Mutating a minibinder against a fatty-acid binding protein domain

The target is Cytosolic fatty-acid binding proteins domain-containing protein.

Target sequence, possibly one domain of the protein: MTDVFTGKYKLIKSTGFDEFLSELGVRPIKRQLAKSASPEIEIERSGDAWHVKSKAGLGSSEFIFKLGEEFEETRQDEAKVRSVVVQDGNKWTQTQTPVHGSKVVTIVREFKEAQMTTSVTVGSVTAVRVFDRVV

Starting binder: SELAIHQRQLEILRKKAVAIMIKLLAAYKAVVAANPGGGAGAAKKRKKAKALRDYEEEQLNPIYMKQKRKVDAARRREQ

Folding the sequences together gives this model.
Amino acid sequence: MTDVFTGKYKLIKSTGFDEFLSELGVRPIKRQLAKSASPEIEIERSGDAWHVKSKAGLGSSEFIFKLGEEFEETRQDEAKVRSVVVQDGNKWTQTQTPVHGSKVVTIVREFKEAQMTTSVTVGSVTAVRVFDRVV
Amino acid sequence: SELAIHQRQLEILRKKAVAIMIKLLAAYKAVVAANPGGGAGAAKKRKKAKALRDYEEEQLNPIYMKQKRKVDAARRREQ
């Protein structure tokens, strides 16, 4: 059961996140709520399902998925989205398609021994958030 | 300095606003939890609670932005 994804991750660097949230339509004051978080992400596997838990911020993100299978979740802008996660080596690519509206978000997570790097994109705006692996 | 004073005031306001928004979210979630299901009455209560939260949060935005503009103006004067 050795994998590169399971672990606990702590945010250490965030570039462009305010601009990403702005492009997603999040109002300035609500962006301050989101930015006040120092999120911890915990990734666990249970059988062929993955649990991704994120603590605190503008609405918590909790989702359970199987690679390649569509699931519903609530996004940071509170939009209901259909999501799918695909794996390529040490990378997960998540595509969030809103049930209503047009703003598609792509999330690329690259997992390395000491860090996970998350790139989130909407339209032409990309934010990069770097997490240290703490376990 | 003028910039530092405005930055401090903005940080105080930001912290207060974040605390208020956390309470508004908790209050909204409590209404959602108490009114589950597809019934029209429950749906109306959830919708009303969301609208109240959204309204209260939106009242914070212009207050925050007014102070942020003071910081931005002071920053430009220091350049």

All structures and effects described here come from a structure prediction model rather than measurement, so real binding may differ.

The first design is R14N/M21D, both in the binder's first helix. R14 lies against target Q32, and M21 against target I29, K30 and L33. Predicted affinity falls sharply, and the model cannot place the binder reliably. A short, charged aspartate is probably a poor partner for the target's isoleucine and leucine, though shortening residue 14 may also contribute.

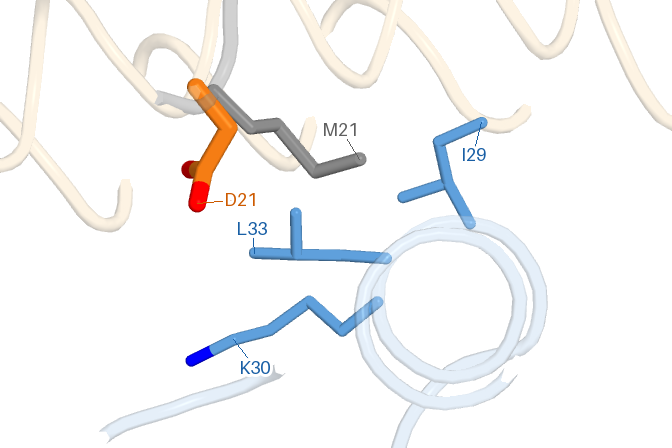
M21D overlaid on the earlier pose near target I29, K30 and L33, with the old side chain gray, the new one orange and target residues blue. Here and below, any dashes link polar atoms that lie close in one sampled model; the discussion ignores those that don't recur across predictions.

H6L/R53K also comes from the starting design. H6 has no steady contact, while R53, in the second helix, forms a salt bridge with target E78 and sits near the like charge of target K30. This is a far poorer predicted binder, with no dependable pose. Lysine keeps the charge but has less reach and fewer hydrogen-bonding options than arginine, which may matter here. An effect of H6L cannot be excluded.

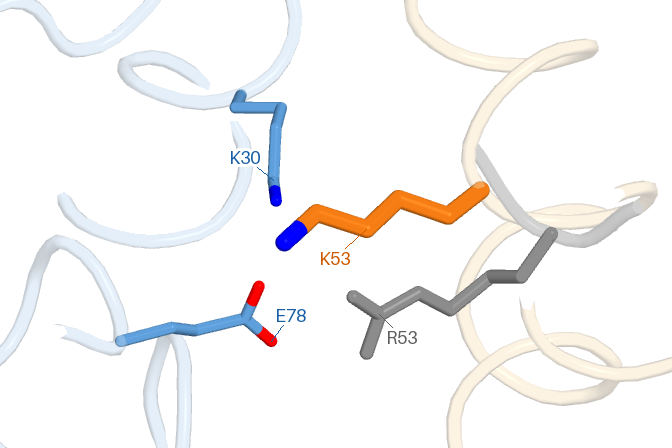
R53K overlaid on the earlier pose, with target K30 and E78.

M21K/E58R changes the methionine beside target I29, K30 and L33, along with a glutamate that pairs with R27 in a target loop. The design comes out far behind the start in the prediction, and its placement is uncertain. Both mutations bring positive charge toward positive target residues, so repulsion is a plausible cause.

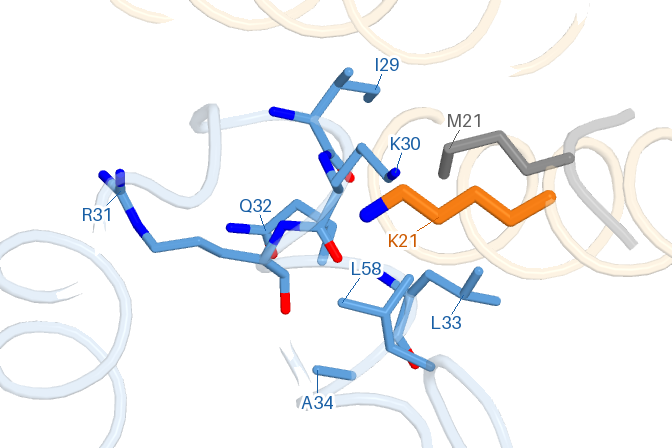
M21K on the earlier pose, with target I29 through A34 and L58.

M21L/E57V replaces the same methionine, plus E57, which rests against target K30 and forms a salt bridge with it. The pair is predicted to weaken binding relative to the start. L21 touches target K30 and L33 but misses I29, and V57 touches target K30 without the charge pairing. Leucine may lack the reach or flexibility of methionine, but the two effects cannot be separated.

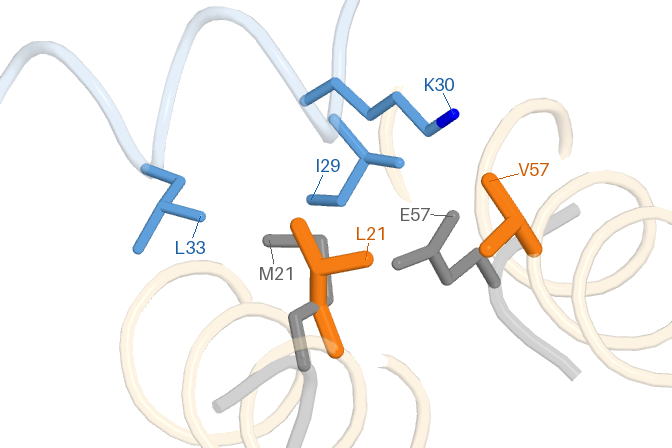
M21L and E57V with target I29, K30 and L33.

In K50R/E58T, the old lysine only grazes target E78, whereas the old glutamate bridges to target R27. Predicted affinity drops far below that of the start, and no trustworthy pose emerges. Since K50R keeps its charge, the likelier cause is the loss of the acid facing target R27.

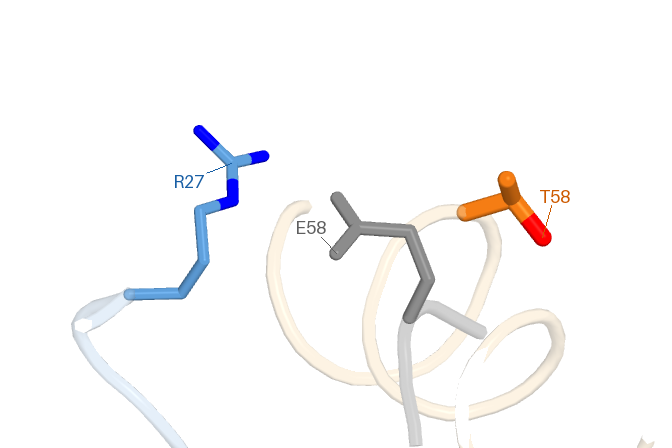
E58T placed on the earlier pose beside target R27.

L25Y/R53E changes a first-helix leucine with no steady contact and reverses the charge of the arginine near target E78 and K30. Predicted affinity rises, making this the best design so far. E53 forms a salt bridge with target K30, plausibly turning repulsion into attraction. Y25 has no steady contact in this model, so contacts do not explain any contribution it makes. The gain comes even though binder M21 loses target K30 and L33, and binder K50 now sits near target K30.

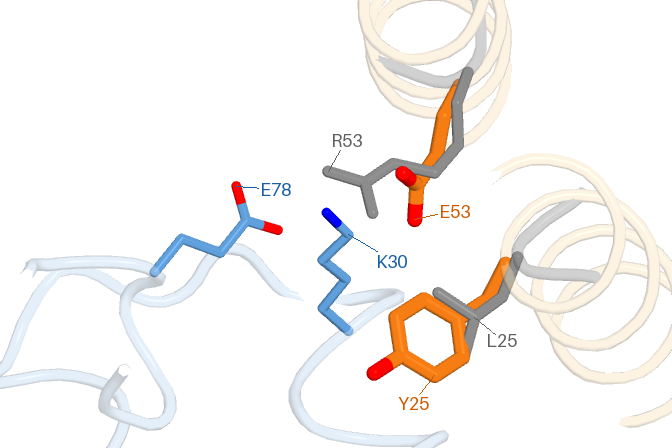
L25Y and R53E with target K30 and E78.

On that background, R14T/E53R shortens the residue lying against target Q32 and swaps the glutamate paired with target K30 back to arginine. The design comes out ahead in the prediction and becomes the best design so far. T14 still touches target Q32, and R53 again bridges to target E78. Binder M21 regains target K30 and L33 and binder L60 meets target I29, while binder I22 and E57 lose their packing on target L33 and K30, respectively. Binder K50 also leaves the vicinity of target K30.

What carries forward is just R14T/L25Y. That pair improves on the start without any change at 53, so a glutamate there is not required.

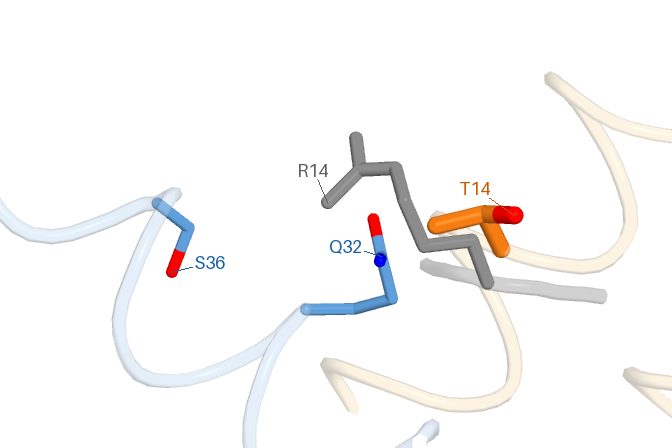
R14T with target Q32 and S36.

A40E/E57T alters an alanine with no steady contact and a glutamate that now only brushes target I29 and K30. Predicted affinity is essentially unchanged, and the mutations are not kept. E40 finds no steady partner, T57 rests on target K30 as binder M21 loses it, and binder V18 gains target S36. In this background, position 57 apparently does not need a negative charge.

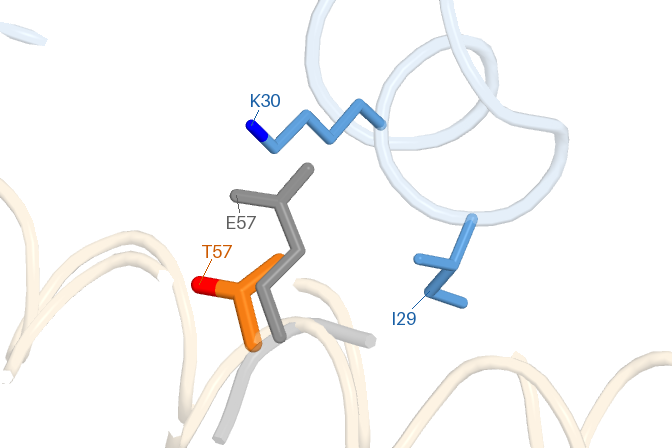
E57T with target I29 and K30.

A17I/N61D changes two residues that touch I29, near the start of a target helix. N61 also hydrogen bonds to that residue's backbone. The mutations are predicted to destabilize the complex greatly compared with the best design so far. The contacts do not explain this: both residues still touch target I29, and D61 keeps the hydrogen bond and adds a salt bridge to target R27. Crowding by isoleucine or the cost of partly burying an aspartate could be responsible.

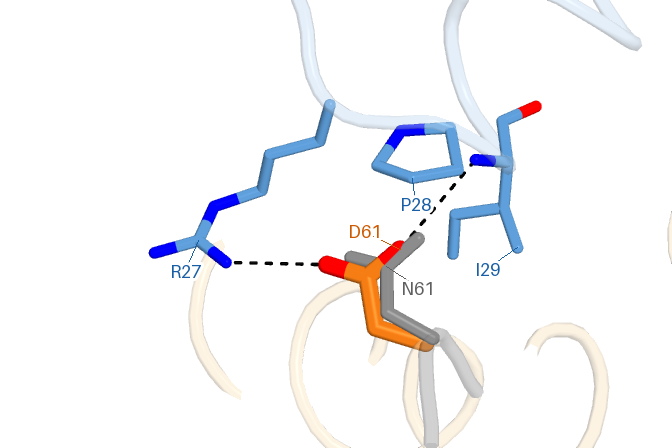
N61D with target R27, P28 and I29.

I22L/E58Q replaces an isoleucine that touches target loop residue L58 and the glutamate paired with target R27. The result is a poorer predicted binder than the best design so far. L22 lies against target L33 instead, Q58 hardly reaches target R27, and binder M21 loses target K30 and L33. Glutamine has roughly the shape of glutamate without its charge, so the missing salt bridge is a reasonable suspect, alongside the rearranged packing.

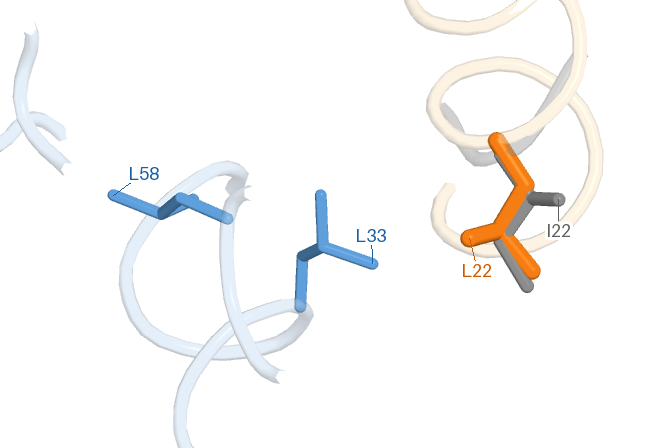
I22L with target L33 and L58.

Next is V18K/Y64H. V18 sits against target Q32 and L33, while Y64 covers target P28, I29 and Q32 and hydrogen bonds to that glutamine. Predicted affinity falls steeply. K18 retains only target L33, and H64 only target I29. New contacts from binder E57 to target I29 and K30, and from binder N61 to target P28, do not compensate. A smaller, more polar ring and a charge beside a leucine probably both suit this largely nonpolar surface badly.

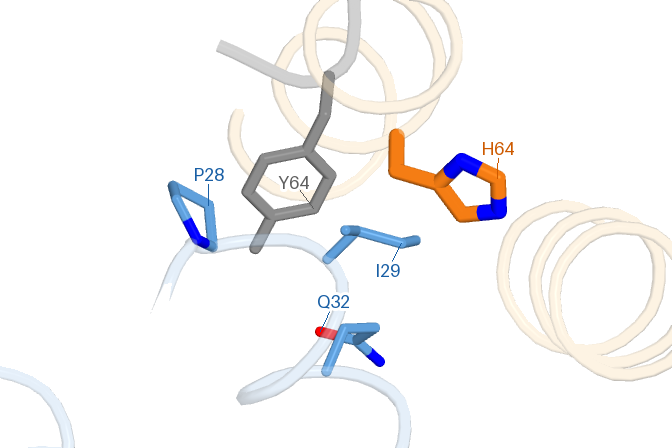
Y64H with target P28, I29 and Q32.

R53K/Y64F exchanges the arginine that bridges to target E78 and removes the hydroxyl from the ring covering target P28, I29 and Q32. This design lands far behind the best design so far in the prediction, without a reliable pose. Phenylalanine cannot make the tyrosine's hydrogen bond, but R53K also appears in an earlier large loss, so the blame cannot simply go to the hydroxyl.

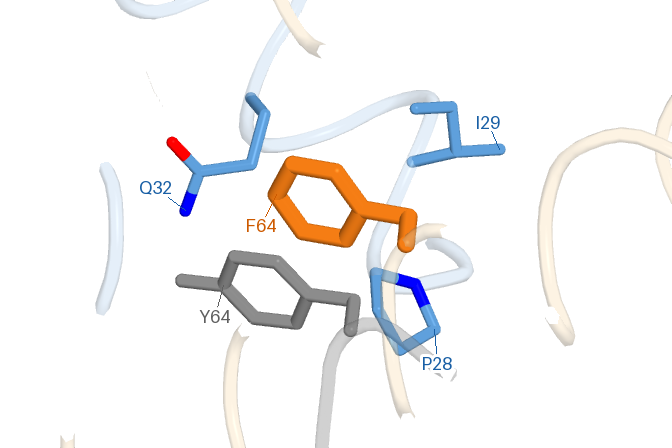
Y64F with target P28, I29 and Q32.

N61I/Y64S changes the asparagine bonded to the backbone of target I29, together with the same tyrosine. It is predicted to weaken binding severely, and the model settles on no clear arrangement. An isoleucine side chain cannot hydrogen bond, and serine offers little of a ring's surface, so the binder probably loses much of its hold around target P28 and I29.

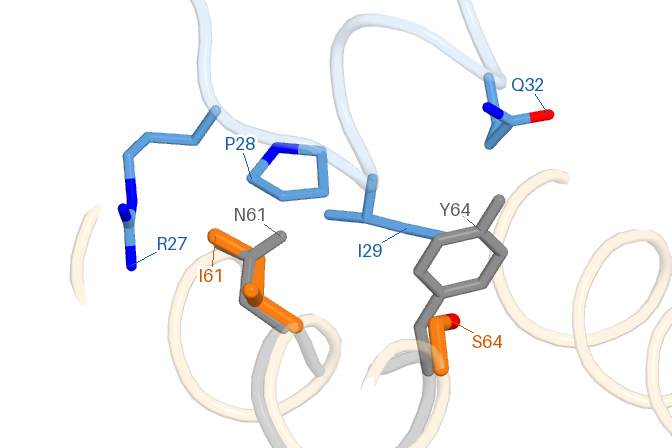
N61I and Y64S on the earlier pose, with target R27, P28, I29 and Q32.

Y25N/E58Q revisits the glutamate paired with target R27 and changes Y25, which in the best design so far touches target K30 and hydrogen bonds to it. Predicted affinity falls. N25 only skims target L33 and Q58 has no steady contact, although binder I22 and E57 pick up target L33 and K30, respectively. Asparagine may be too short to stand in for tyrosine. Every design that removes E58 also fares worse, which suggests that its charge matters.

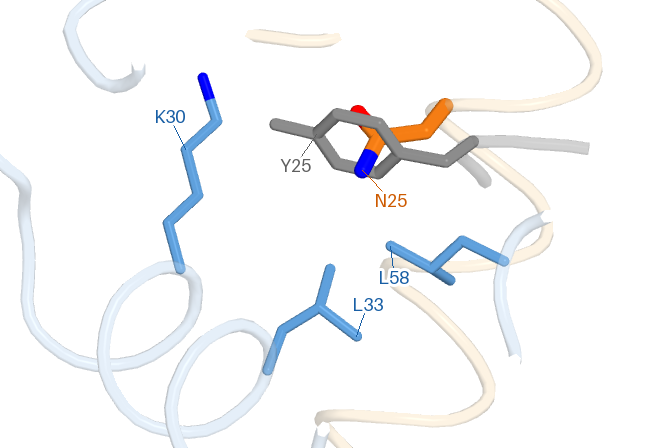
Y25N with target K30, L33 and L58.

K50N/R53Q neutralizes two residues facing target E78, the lysine in marginal contact and the arginine in a salt bridge. This gives a much poorer predicted binder. Neither new residue holds a contact. Binder E56 now pairs with target K30 and binder E57 touches target R27, but the bridge from binder E58 to target R27 disappears, and binder M21 and N61 lose some packing. Without a charge pair at this end, the helix may sit differently along the whole interface.

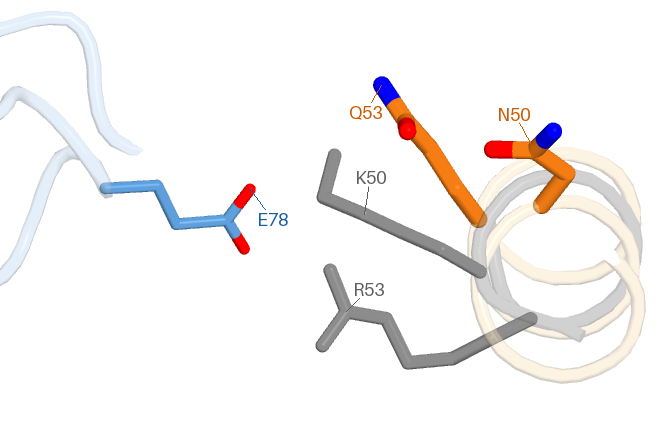
K50N and R53Q with target E78.

E57T/Y64W replaces the glutamate that brushes target I29 and K30 and the tyrosine over target P28, I29 and Q32. The pair is predicted to strengthen binding over the best design so far, and both mutations are kept. T57 rests on target K30, and W64 covers the same residues as the tyrosine without its hydrogen bond. Binder V18 gains target S36 and binder E58 packs against target R27, while binder A17 loses target I29 and binder M21 loses target K30. Since E57T is neutral alongside A40E, the larger ring is the likelier source of the gain, though Y64W is never tested alone.

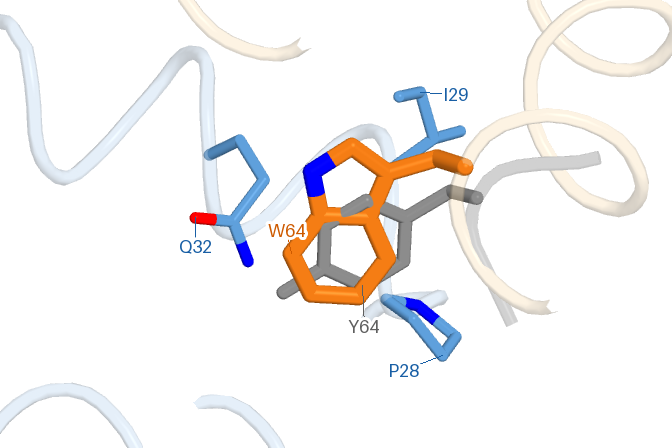
Y64W with target P28, I29 and Q32.

The best design overall carries R14T/L25Y/E57T/Y64W. It is a far better predicted binder than the start, and its interface is modelled with confidence.

Final binder: SELAIHQRQLEILTKKAVAIMIKLYAAYKAVVAANPGGGAGAAKKRKKAKALRDYETEQLNPIWMKQKRKVDAARRREQ

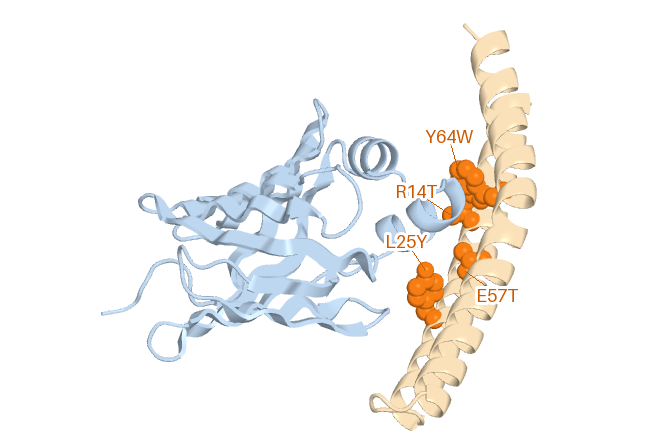
The whole final complex, with the target pale blue, the binder pale orange and side chains that differ from the start as orange spheres.

The predictions favor a binder that covers target P28, I29, Q32 and L33 with mostly nonpolar side chains. On the binder, that means a large aromatic at 64, valine at 18 and methionine at 21, supported by L60 and M65, with a neutral asparagine at 61 bonding to the backbone of target I29. Threonine fits at 14 and 57, and tyrosine at 25 ends up against target L33. Binder I22 touches target L58, and binder K29 hydrogen bonds to that residue's backbone.

Around this patch, the predictions favor complementary charges: binder E58 facing target R27, and binder R53 and K50 facing target E78. Glutamate at 53 can pair with target K30 instead, whereas lysine and glutamine there appear only in much poorer designs. Because the mutations come in pairs, these preferences are inferences, but the predictions argue against charges at 18 or 21, a small side chain at 64, replacing N61, and giving up the acid at 58.